The starting design was a 117-residue nanobody modelled against a bacterial DUF2750 domain-containing protein. Its three CDR loops lay across two helical stretches of the target, one near each end of the chain.

Target sequence: MSQSSAQLIQFFTEITKYGVVWTIKDDSGFPAPLGTDGRRTMPFWSSQTRAENIIRNVPAYHKFQSSSIDLNKFQTSWLSGLRQDKLLVGTNWTGRTATGFDLEPEQVLKNIEYYASLLAQIH

Starting nanobody: EVQLVESGGGLVQPGRSLTLSCAASGSDNPRTLMGWYRQAPGKQRELVAAILGPLPLYADSVKGRFTISRDNAKNSIYLQMNSLRPEDTALYYCARINILNVNDVYWGQGTQVTVSS

The predicted pose of the binder on its target:
Amino acid sequence: MSQSSAQLIQFFTEITKYGVVWTIKDDSGFPAPLGTDGRRTMPFWSSQTRAENIIRNVPAYHKFQSSSIDLNKFQTSWLSGLRQDKLLVGTNWTGRTATGFDLEPEQVLKNIEYYASLLAQIH
Amino acid sequence: EVQLVESGGGLVQPGRSLTLSCAASGSDNPRTLMGWYRQAPGKQRELVAAILGPLPLYADSVKGRFTISRDNAKNSIYLQMNSLRPEDTALYYCARINILNVNDVYWGQGTQVTVSS
Repeated sequence: MSQSSAQLIQFFTEITKYGVVWTIKDDSGFPAPLGTDGRRTMPFWSSQTRAENIIRNVPAYHKFQSSSIDLNKFQTSWLSGLRQDKLLVGTNWTGRTATGFDLEPEQVLKNIEYYASLLAQIH
Repeated sequence: EVQLVESGGGLVQPGRSLTLSCAASGSDNPRTLMGWYRQAPGKQRELVAAILGPLPLYADSVKGRFTISRDNAKNSIYLQMNSLRPEDTALYYCARINILNVNDVYWGQGTQVTVSS
């Protein structure tokens, strides 16, 4: 099974279950590397452990520290700001190359709403 | 319990189009993701396109060329593949993934797509 698809599904199920989104930052702020499509992407993780794995295993991010964002603030403030700045959202980037699915902020918002609705109906 | 039947594969020339179909049997389960994966000889299986609720997702290599769609009445998904290239040659699988346990995956038998001049 593709690891990218599992990481993408788990990004949404975990942030909606636990109500928190993780990112990384250093003294200069949050990373937004330029992708091959000419778009910058800001990465986020669904757990602190996932973010810390990137910090530990990817040399470019060794000086970064993990930082949490309340899911409600992520939805109401962060996603709209990323859309205004024309940034993509990196979801659970993994591996030594720090890669994964990159989504438009509006796609991310719609998927959060979808997964939150499904998880609220578990029984 | 769940069975997935793919159809629509074949041999086509580069630049042509093909539509894959996947019919799912069994109860409707809103807690599953359905999508298309492919595996070329000697390579690992990779995601091509998936439907996560109302929004489709695509691998970068197929964006703009492939379109996934869903017909809930027929419990089916489709993959419209336009502008086919030789590198799209692969065995294409329909998959149904439990969003609560991503290792819980149902696979179809696959349908071969071969793009050759």

Numbering runs sequentially along each chain, not by an antibody scheme. CDR1 reached target I9 and Q121, CDR2 rested on target L8, Q107, Y114 and Y115, and CDR3 covered a patch including target A6, I9, Y115 and L118. In the framework, Y37 hydrogen-bonded to target S5 and L47 met target F101. All structures and effects described here were computed, not measured in experiments.

## Round 1: P30R+L33M

In CDR1, P30 grazed target Y114 and L118, while L33 leaned on target I9. The variant behaved as an improved binder in the prediction and became the running best. R30 made a backbone hydrogen bond to target Y114, M33 spanned target S5 and I9, and binder L52 also gained target I9. Either the bond or methionine's longer reach may have helped.

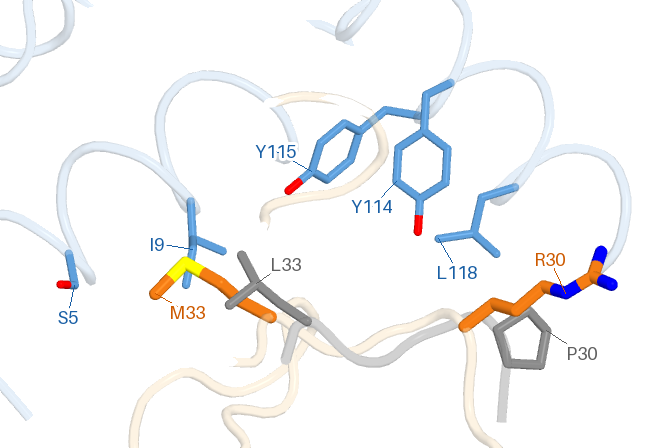
P30R+L33M near target S5, I9, Y114 and L118, with old side chains gray, new ones orange and target residues blue. The close-ups each come from a single predicted structure, whose polar contacts are dashed; the description keeps to bonds found in a majority of the models.

## Round 2: R31Y+M33R

Binder R31 lay against target L118 and I122, and M33 against target S5 and I9. With these swaps applied, predicted binding was sharply reduced. No reliable pose emerged; a charge beside hydrophobic target I9 was one possible cause.

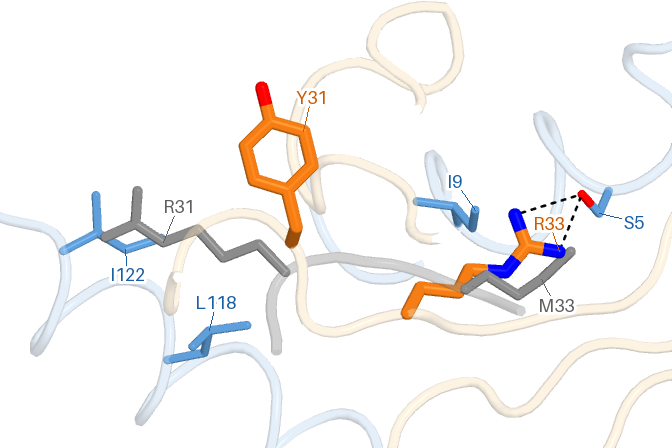
R31Y+M33R with target S5, I9, L118 and I122.

## Round 3: R30F+M33L

These swaps replaced R30, bonded to target Y114, and M33, which touched target S5 and I9. Here the pair lowered predicted binding. The pose shifted: F30 found no lasting partner, L33 only brushed target Y115, and binder L55 and I99 lost contacts. Changes in CDR1 apparently affected how the other loops sat.

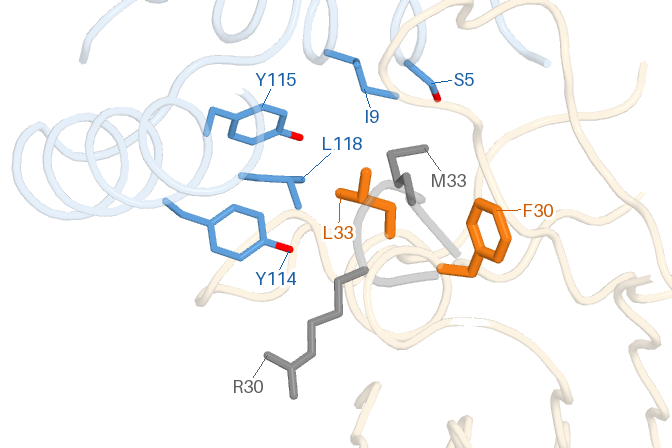
R30F+M33L with target S5, I9, Y114 and Y115.

## Round 4: I99A

In CDR3, I99 rested on target I9 and Y115. Benchmarked against the running best, the variant ranked lower for predicted binding. The nanobody adopted a different pose, with A99 touching target I9 and making a backbone hydrogen bond to target N111. In this background, isoleucine's bulk may have helped hold the earlier orientation.

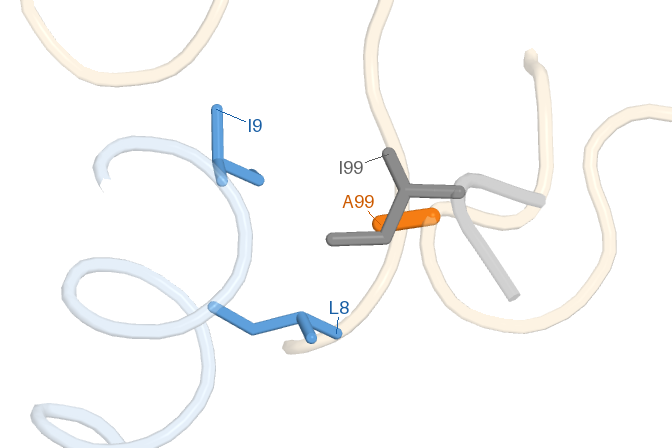
I99A with target L8 and I9, the old binder laid onto the new pose.

## Round 5: R30Y+L55H

Binder R30 bonded to target Y114, and L55 in CDR2 sat among target L103, Q107 and N111. When the swaps were introduced, the modelled complex was much weaker. Its pose was uncertain. Polar histidine may have suited the leucine site poorly, though the tyrosine could also have contributed.

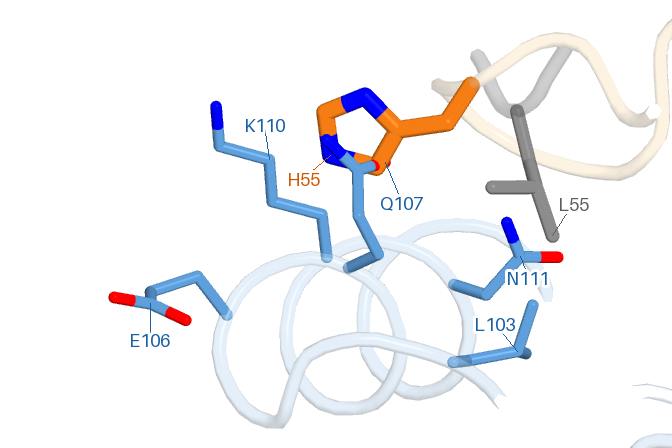
L55H overlaid on the earlier pose, with target L103, Q107 and N111.

## Round 6: L55E

This swap changed only the leucine contacting target L103, Q107 and N111. It was predicted to be a strongly affinity-reducing change, and no dependable pose remained. As with histidine, the likely problem was a polar group where a nonpolar one had been sheltered.

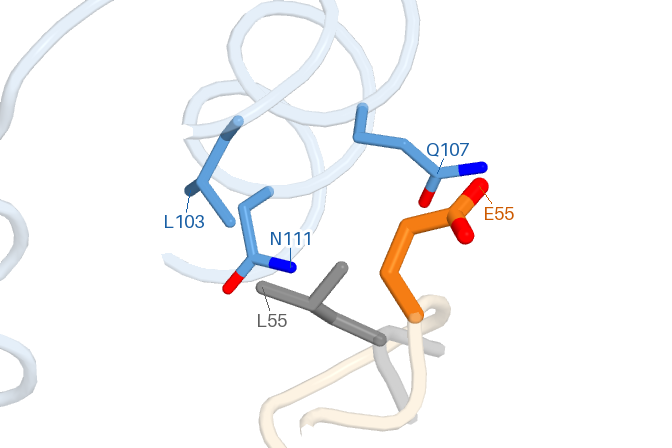
L55E overlaid on the earlier pose, with target L103, Q107 and N111.

## Round 7: L57D

Also in CDR2, L57 nestled against target L8 and F101. The variant behaved as a severely compromised binder in the model and could not be placed reliably. Short, charged aspartate probably could not cover these hydrophobic side chains without a costly loss of hydration.

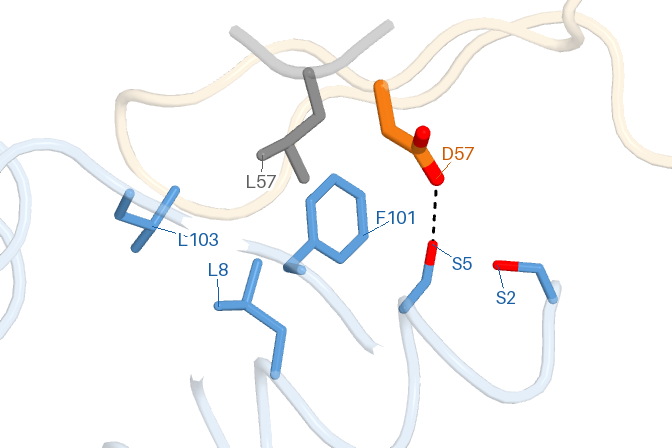
L57D with target S5, L8, F101 and L103.

## Round 8: G53V+V102F

G53 in CDR2 skimmed target Y114, while V102 in CDR3 fitted against target A6, I9 and Q10. With both swaps applied, expected binding was greatly reduced. The pose was unresolved, and added bulk could have crowded either site.

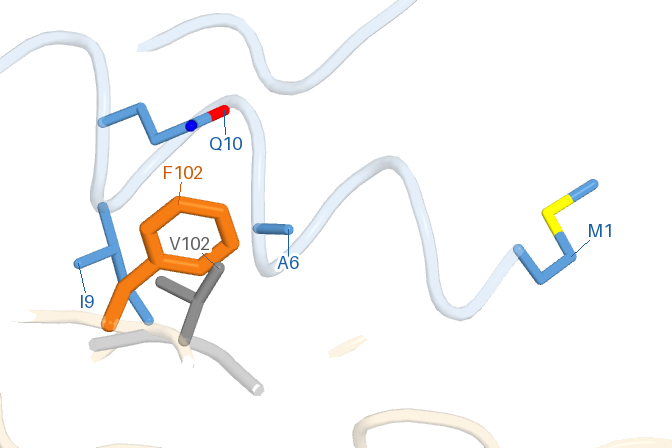
V102F with target M1, A6, I9 and Q10.

## Round 9: R31M+I99W

Binder R31 contacted target L118 and I122, and I99 contacted target I9 and Y115. Here the swaps lowered computed binding steeply, leaving no trustworthy pose. Tryptophan may have been too large for its site, but its effect could not be separated from the loss of arginine.

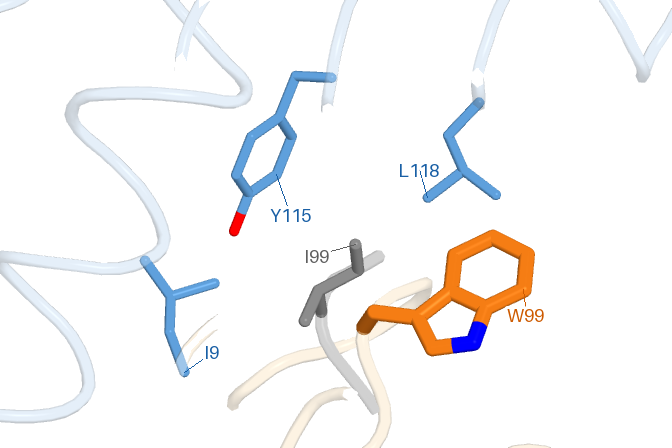
I99W overlaid on the earlier pose, with target I9, Y115 and L118.

## Round 10: G53V+V102I

These swaps again replaced the glycine near target Y114 and the valine on target A6, I9 and Q10. Against the running best, the variant ranked far lower for predicted binding, without a settled pose. Because V102I is conservative, suspicion fell on G53V, which restricts the backbone, although it was never tested alone.

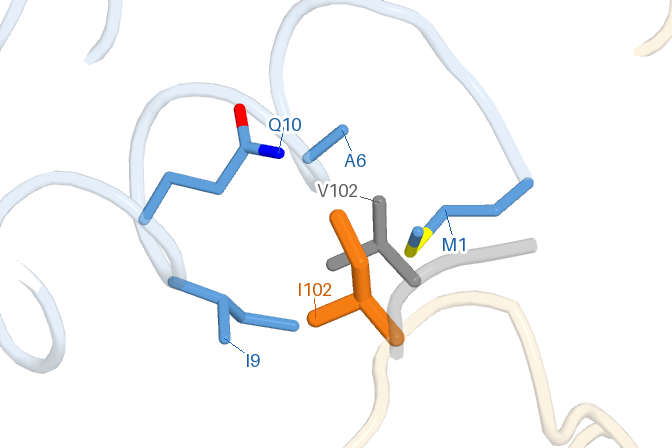
V102I with target M1, A6, I9 and Q10.

## Round 11: R31E+L100K

Binder R31 lay along target L118 and I122, and L100 in CDR3 lightly touched target L119. When the pair was introduced, the predicted complex was far weaker. No clear pose formed, perhaps because one or both new charges sat badly beside these nonpolar residues.

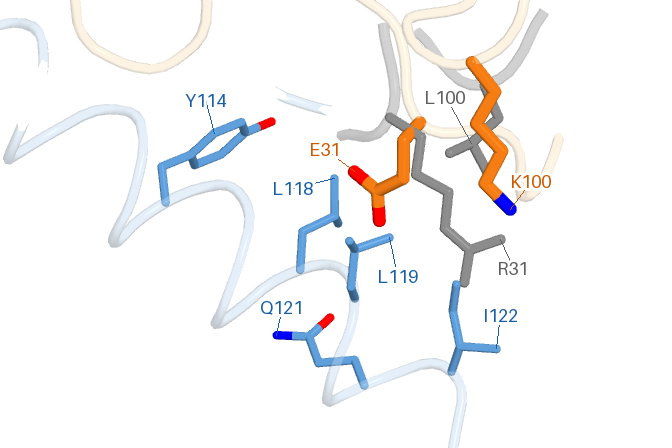
R31E+L100K overlaid on the earlier pose, with target L118, L119, Q121 and I122.

## Round 12: R31W

This round changed only the arginine on target L118 and I122. The swap was computed to reduce affinity greatly, and the nanobody had no convincing placement. A large, rigid ring probably could not follow the helix surface as arginine's flexible chain had.

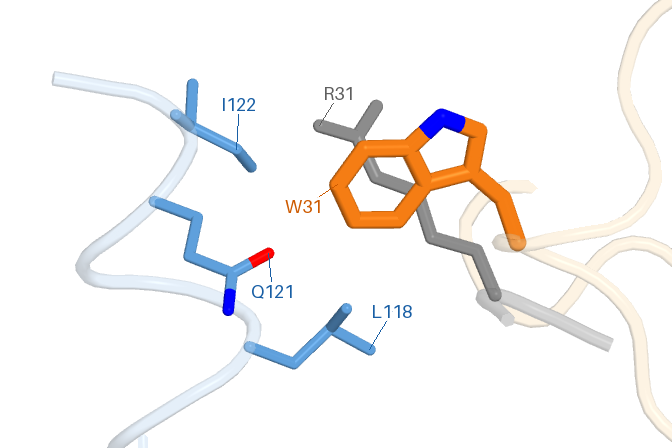
R31W overlaid on the earlier pose, with target L118, Q121 and I122.

## Round 13: T32S+P56L

Neither T32 in CDR1 nor P56 in CDR2 touched the target consistently. The variant behaved as a much improved binder in the prediction, and both swaps joined P30R+L33M in the running best. S32 still had no steady partner and L56 only grazed target Q107, so contacts did not explain the gain. One possibility was that the loops could now settle more comfortably.

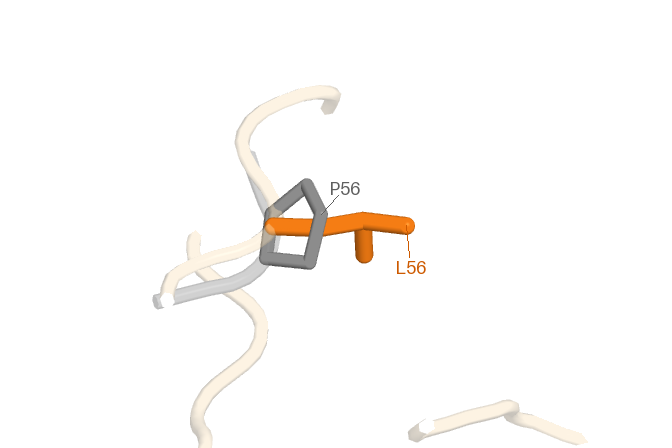
P56L, with no target residue close enough to be drawn.

## Round 14: R31F+L56T

Binder R31 now only brushed target Y114 and L118, as L56 did target Q107. With these swaps applied, predicted binding was reduced. F31 packed against target L118 and I122 and T56 kept the light contact, but binder L52 lost a backbone hydrogen bond to target N111. The added packing apparently did not offset the pair's costs.

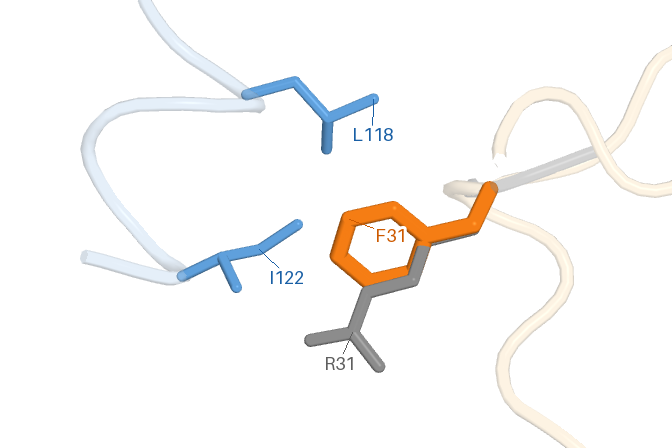
R31F with target L118 and I122.

## Round 15: L52Y+G53Y

In CDR2, L52 touched target L8, I9 and Y115 and bonded to target N111, while G53 lay near target Y114. Here the two tyrosines lowered modelled binding drastically. No reliable pose survived, plausibly because this central site lacked room for two rings.

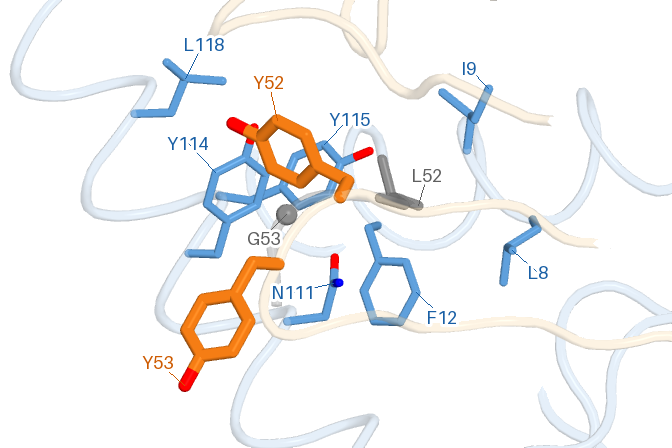
L52Y+G53Y overlaid on the earlier pose, with target L8, I9, N111, Y114 and Y115.

## Round 16: N98D+I99A

In CDR3, N98 had no lasting contact, while I99 covered target I9, Y115 and L118. Benchmarked against the running best, the variant ranked lower for predicted binding. D98 likewise found no partner, and A99 kept only target Y115. Binder L52 lost its bond to target N111, and binder I97 left target M1. Either thinner packing or the new charge could have been responsible.

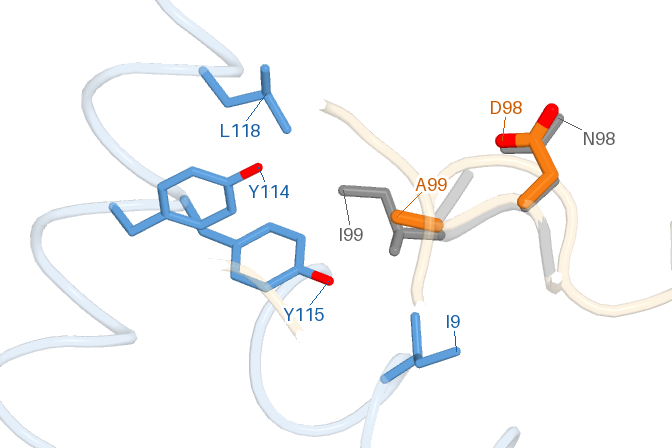
N98D+I99A with target I9, Y114, Y115 and L118.

## Round 17: I99A

This swap trimmed the isoleucine on target I9, Y115 and L118, leaving binder N98 intact. When it was introduced, the predicted complex was tighter, and the swap was kept. A99 touched target Y115 and made backbone hydrogen bonds to target T13 and Y115. Binder L100 gained target Y115 and L119, and binder R31 bonded to target Q121, although L52 lost its bond to target N111.

The smaller side chain probably let CDR3 move closer. This pointed to N98D as the liability in round 16, while the contrast with round 4 indicated that alanine's benefit depended on the T32S+P56L background.

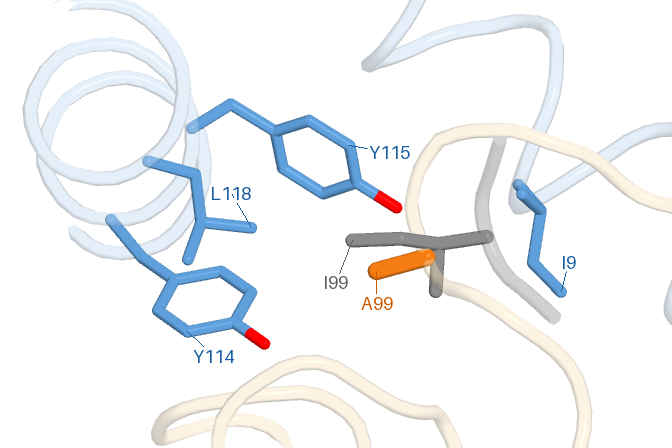
I99A with target I9, Y114, Y115 and L118.

## What the target wants

The best design overall carried P30R+T32S+L33M+P56L+I99A. It was predicted to bind far better than the start, with a confidently modelled interface.

Final nanobody: EVQLVESGGGLVQPGRSLTLSCAASGSDNRRSMMGWYRQAPGKQRELVAAILGPLLLYADSVKGRFTISRDNAKNSIYLQMNSLRPEDTALYYCARINALNVNDVYWGQGTQVTVSS

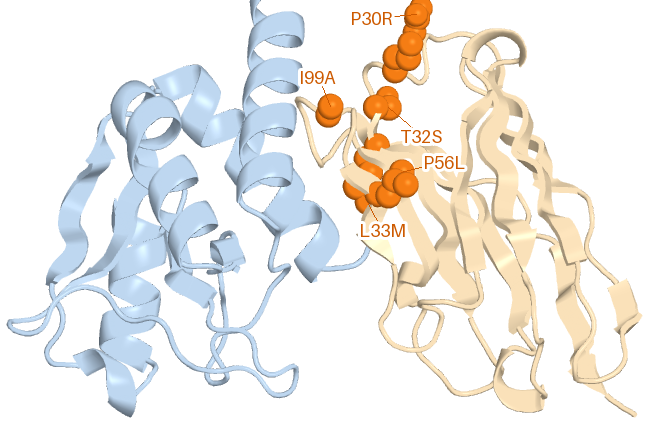
The final complex, with the target pale blue, the binder pale orange and side chains that differ from the start as orange spheres.

The predictions favored a core of medium-sized nonpolar side chains. Binder M33, I97 and V102 gathered around target I9. Binder L52 bridged target L8 and Y115, L55 met target L103, Q107 and N111, and L57 covered target L8 and F101.

Around this core, they favored arginines at binder positions 30 and 31, which bonded to target Y114 and Q121. Once binder S32 and L56 were present, they also preferred a small alanine at 99, with neighboring L100 resting on target Y115 and L119.

The clearest things to avoid were acidic residues at binder positions 55, 57 and 98, and tryptophan at 31. Extra bulk at 52, 53, 99 or 102 and positive charge at 33 or 100 also fared poorly in the predictions, but only in paired swaps, so those warnings were less certain.